Engineer: The target is the TcaA NTF2-like domain-containing protein from Bacillaceae. Its site mixes greasy helix and strand surfaces with charged side chains, so how does a nanobody cover the former while satisfying the latter?

The target sequence: MKIKNWAIVFLLSTLVLTGCGDDIGELSDVSEQEVEDVSLFIKEYKEQLVDAVNGGRFNDVEPYLVANTTFYHLVRRYVSDLQNNKRLTLVEQTVLDVKINEHNEYYAHVNEIEETEDKFGQIETIPLDISYVLLPYQDSYRIVTIIKNEQ

The starting nanobody, numbered sequentially like the target rather than by an antibody scheme: QVQLQESGGGLVQAGGSLTLSCAVSGLTFSRYDYGWFRQAPGKEREFVAAIESSGGSTYYTDSVKGRFTISRDNAKNTVFLQMNSLKPEDTAVYYCAAGDARIVFPVRYPAAYEYWGQGTQVTVSS

Analyst: All structures and outcomes here come from prediction, with no binding measured. The nanobody initially engages through CDR3, its third binding loop, plus a hydrogen bond from framework Glu44 to target Asn85. Each trial mutates the baseline, the best design so far.

Engineer: What does Arg102 to Tyr do in CDR3?

Analyst: It brings a large predicted loss. Arg102 lies against target Ile147 and shares a backbone hydrogen bond with target Lys148. The variant has no reliable placement, leaving the cause unclear.

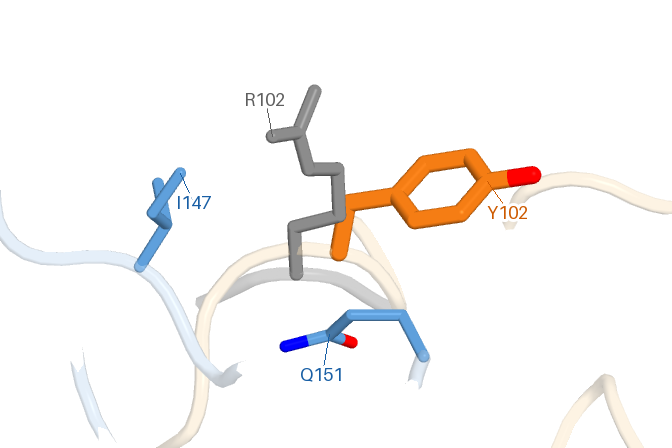
Arg102 to Tyr overlaid on the baseline pose near Ile147 and Gln151, with the old side chain gray, the new orange and target residues blue. Throughout, dashed lines are the polar contacts of just the one model drawn; the description keeps to bonds found in a majority of the models.

Engineer: And Phe105 to Leu with Tyr113 to Lys?

Analyst: The pair is predicted to bind far more weakly. Phe105 nestles among the target's helical Phe71, Leu74, Val75 and Tyr78, while Tyr113 makes a backbone hydrogen bond to target Arg77. Leucine may underfill that hydrophobic patch, but the pose is uncertain and either mutation could be responsible.

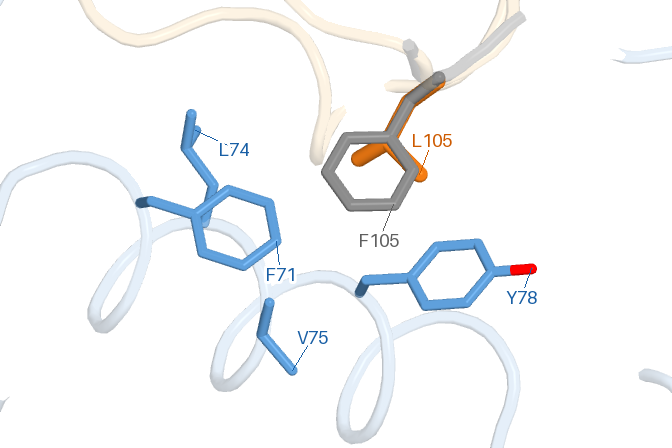
Phe105 to Leu beside target Phe71, Leu74, Val75 and Tyr78.

Engineer: How about Tyr109 to Trp?

Analyst: A large predicted loss follows. Tyr109 rests against target Tyr78. The bigger ring may not fit, though no dependable pose emerges to show it.

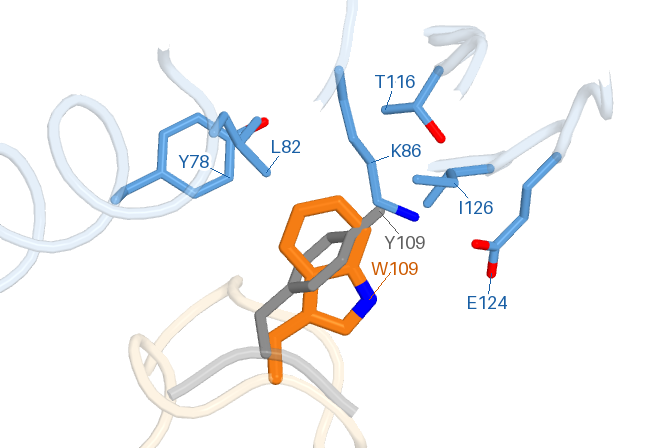
Tyr109 to Trp near target Tyr78, Leu82 and Lys86.

Engineer: Val104 to Leu together with Tyr113 to His?

Analyst: Predicted binding is much weaker. Val104 touches the target's strand residues Ile130 and Ile146, and Tyr113 bonds to Arg77, but neither replacement can be placed with confidence.

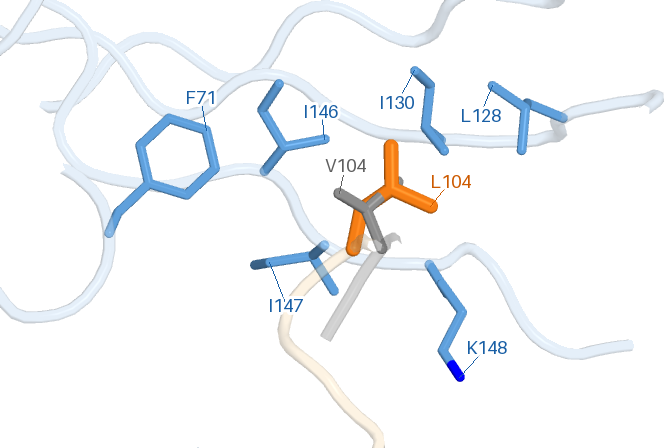
Val104 to Leu near target Phe71, Ile130, Ile146 and Ile147.

Engineer: And Val104 to Leu alone?

Analyst: That suffices for a large predicted loss, again without a settled pose. Both residues are hydrophobic, so the space beside the two isoleucines probably suits valine's shorter shape.

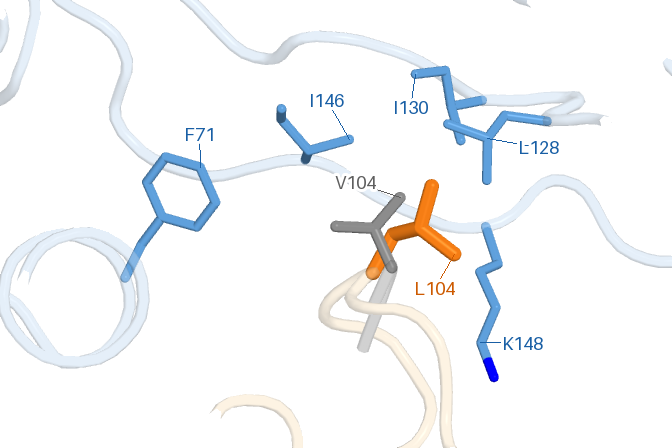
Val104 to Leu among target Leu128, Ile130 and Ile146.

Engineer: What about Ile103 to Asn?

Analyst: It is predicted to bind more tightly and becomes the baseline. Ile103 leans on target Leu74, whereas asparagine only grazes Leu74 and Lys148. Meanwhile, binder Arg102 gains a salt bridge to target Asp22. The benefit may be indirect, through how the loop sits.

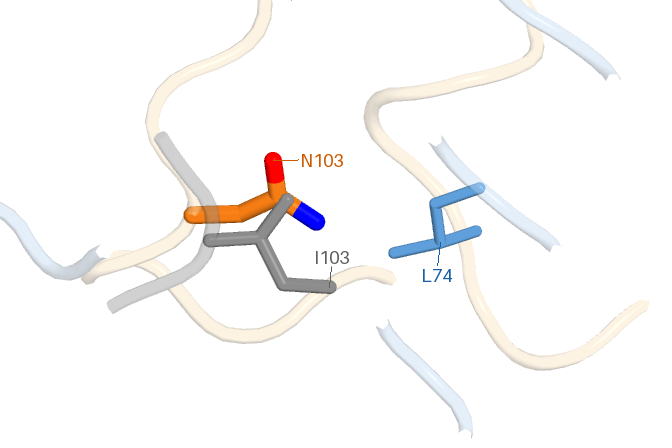
Ile103 to Asn beside target Leu74.

Engineer: Pro110 to Ser?

Analyst: This is a predicted gain, and it carries forward. Proline simply rests against target Asp81; serine hydrogen-bonds to it and adds a backbone hydrogen bond to Arg77. These bonds plausibly suit the charged helix surface, outweighing the loss of Arg102's bridge to Asp22.

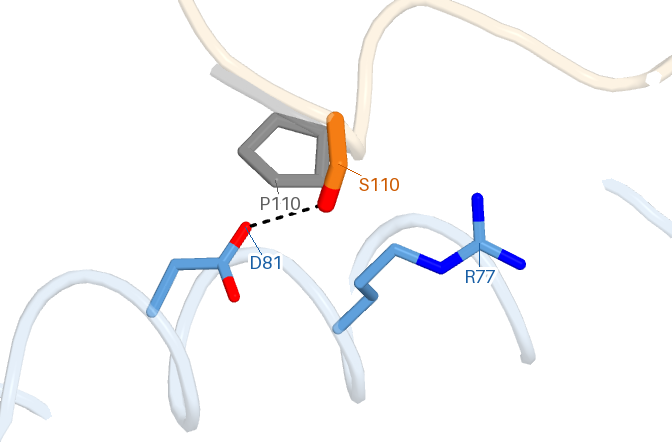
Pro110 to Ser with target Arg77 and Asp81.

Engineer: Then Ser110 to Ile?

Analyst: The design is predicted to bind far more weakly. Both hydrogen bonds give way to faint contact with Arg77 and Asp81, suggesting that greasy bulk is unwelcome here. The Asp22 bridge returns without rescuing it.

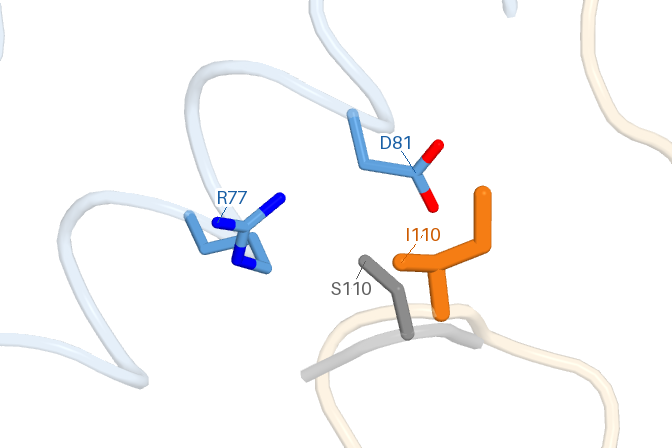
Ser110 to Ile with target Arg77 and Asp81.

Engineer: What happens with Tyr109 to His?

Analyst: The predicted loss is large. In this baseline, tyrosine covers target Tyr78 and Leu82 and hydrogen-bonds to Lys86. Histidine merely brushes all three, probably because it is too short.

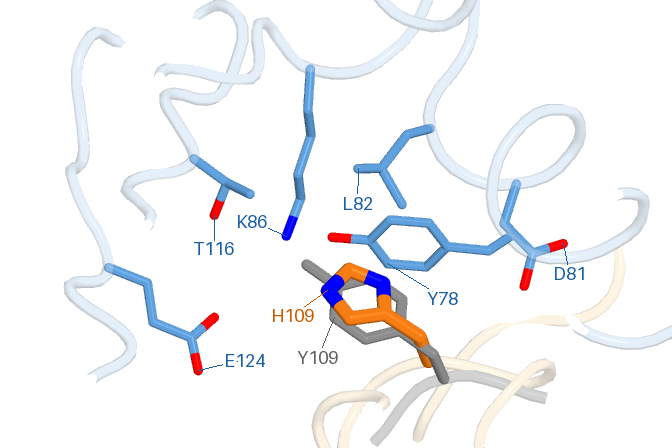
Tyr109 to His near target Tyr78, Leu82 and Lys86.

Engineer: Tyr109 to Glu plus Tyr113 to Leu?

Analyst: Together they are predicted to bind much more weakly. Glutamate retains Leu82 and forms a salt bridge with Lys86 but gives up Tyr78. Leu113 loses the backbone bond to Arg77. Either change could outweigh the new charge pair.

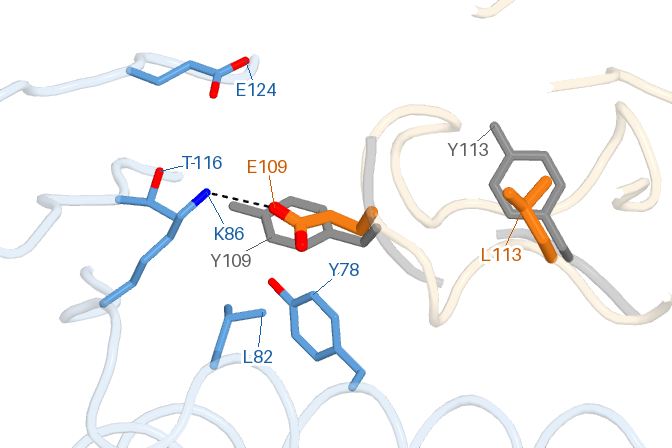
Tyr109 to Glu, from the pair with Tyr113 to Leu, near target Tyr78, Leu82 and Lys86.

Engineer: How does Asn103 to Asp fare?

Analyst: It gives a large predicted loss and no trustworthy pose. Asparagine's light contacts with Leu74 and Lys148 explain little, but the two side chains are similar in size, so negative charge is a likely culprit.

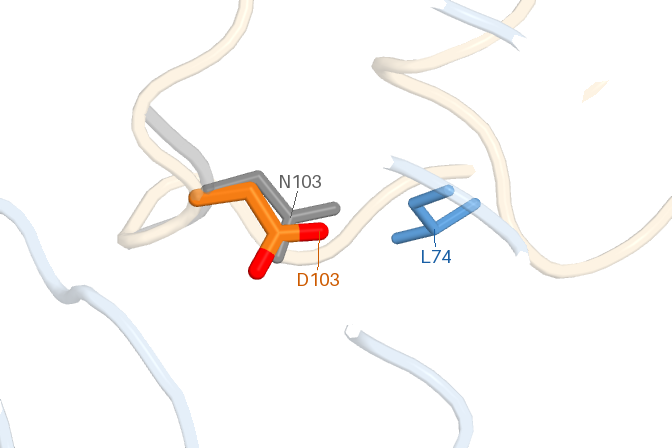
Asn103 to Asp beside target Leu74.

Engineer: And Arg102 to Tyr on the current baseline?

Analyst: Predicted binding again weakens greatly. Tyrosine keeps the backbone bond to Lys148 and trades Ile147 for contact and a hydrogen bond with target Glu150. Binder Asn103 and Ser110 even gain backbone bonds to Lys148 and Asp81, respectively. Losing Ile147 or the positive charge may matter, but the contacts don't settle it.

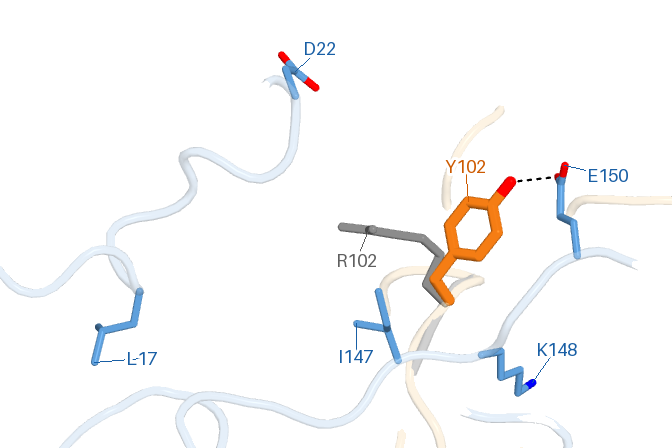
Arg102 to Tyr near target Asp22, Ile147, Lys148 and Glu150.

Engineer: Ala111 to Ile?

Analyst: That is a large predicted loss. Alanine tucks against target Arg77 and Tyr78, perhaps leaving no room for a branched side chain, although the variant's placement is unresolved.

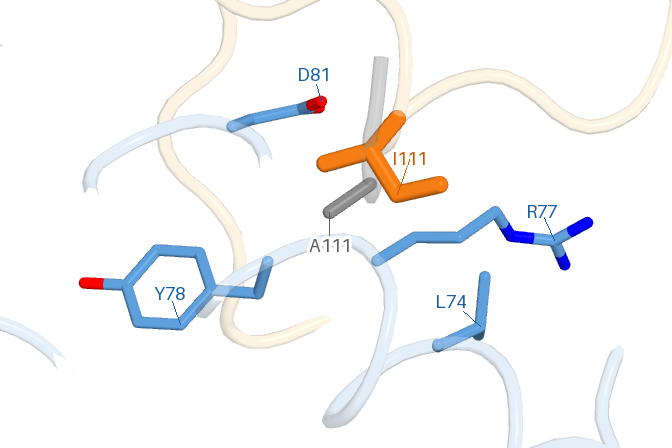
Ala111 to Ile near target Leu74, Arg77, Tyr78 and Asp81.

Engineer: What about Asp33 to Asn in CDR1, with Arg108 to Tyr in CDR3?

Analyst: The pair is predicted to bind more tightly, so both mutations enter the baseline. Position 33 has no consistent target contact either way. At 108, a salt bridge to target Glu124 becomes a hydrogen bond plus close packing, while binder Ala111 loses contact with Arg77. Tyrosine's ring and hydroxyl may suit Glu124, but neither mutation is tested alone.

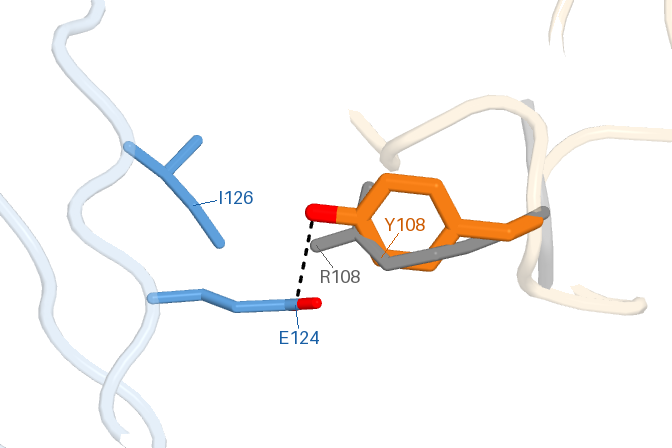
Arg108 to Tyr beside target Glu124 and Ile126.

Engineer: Asn103 to Lys with Ala111 to Glu?

Analyst: A large predicted loss results, with no credible pose. Asn103's light contacts and Ala111's fit against Tyr78 cannot be compared with their replacements. Crowding at 111 would be consistent with the isoleucine result, but Lys103 could also contribute.

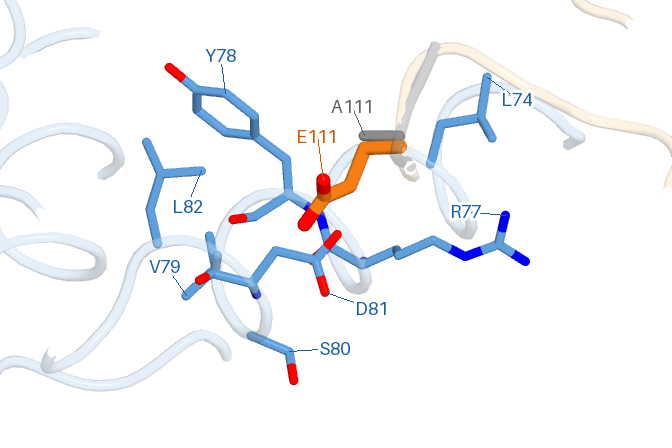
Ala111 to Glu overlaid on the baseline pose near target Arg77, Tyr78 and Asp81.

Engineer: Does Tyr109 to His behave differently on this baseline?

Analyst: No, it is still predicted to bind far more weakly. Histidine keeps Tyr78 but loses Leu82, again suggesting insufficient reach. Elsewhere, binder Pro106 leaves target Ile126, and Arg102 picks up target Gly21.

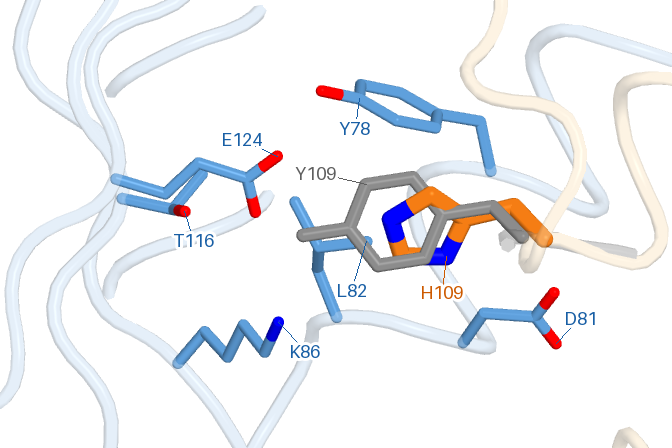
Tyr109 to His near target Tyr78, Asp81 and Leu82.

Engineer: And Tyr109 to Arg with Glu114 to Tyr?

Analyst: The prediction is a large loss. Tyr109 spans Tyr78 and Leu82, and Glu114, also in CDR3, lies against target Thr70 and Leu74. The variant cannot be reliably positioned, and neither mutation can be singled out.

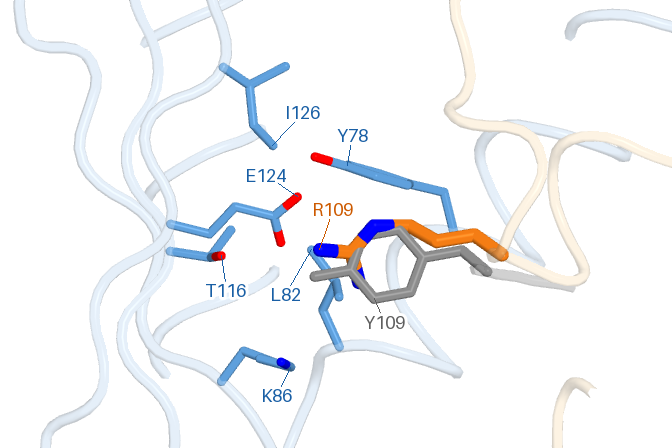
Tyr109 to Arg near target Tyr78, Leu82 and Lys86.

Engineer: Which design comes out best overall?

Analyst: The one combining Asp33 to Asn, Ile103 to Asn, Arg108 to Tyr and Pro110 to Ser. It is predicted to bind far more tightly than the start, with a confidently modelled interface.

Its sequence: QVQLQESGGGLVQAGGSLTLSCAVSGLTFSRYNYGWFRQAPGKEREFVAAIESSGGSTYYTDSVKGRFTISRDNAKNTVFLQMNSLKPEDTAVYYCAAGDARNVFPVYYSAAYEYWGQGTQVTVSS

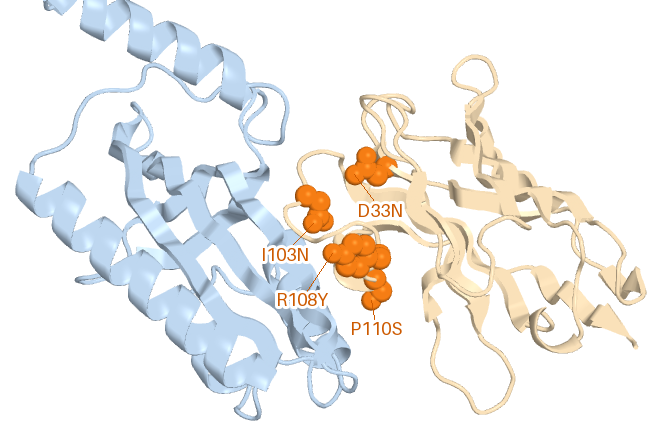
The final complex, with the target pale blue, the binder pale orange and side chains differing from the start as orange spheres.

Engineer: So what does this target want from a binder?

Analyst: The predictions favor a CDR3 with closely fitted hydrophobic side chains: compact Val104 against the target's Ile130, Ile146 and Ile147, aromatic Phe105 on the helical patch around Phe71, and Pro106 on Ile126. Tyr109 spans Tyr78 and Leu82, with little Ala111 also against Tyr78.

Around these, they favor Arg102 along Ile147 and Lys148, neutral Asn103, and small, polar Ser110 bonding to Arg77 and Asp81. Tyr108 at Glu124 has support only alongside Asn33. Tyr113 and Glu114 also contact the target, but are never changed alone.

They disfavor extra bulk at 104 and 111, isoleucine at 110, aspartate at 103, tyrosine at 102, and a larger or smaller ring at 109. An added salt bridge or hydrogen bond is no assurance of a predicted gain when existing contacts are surrendered.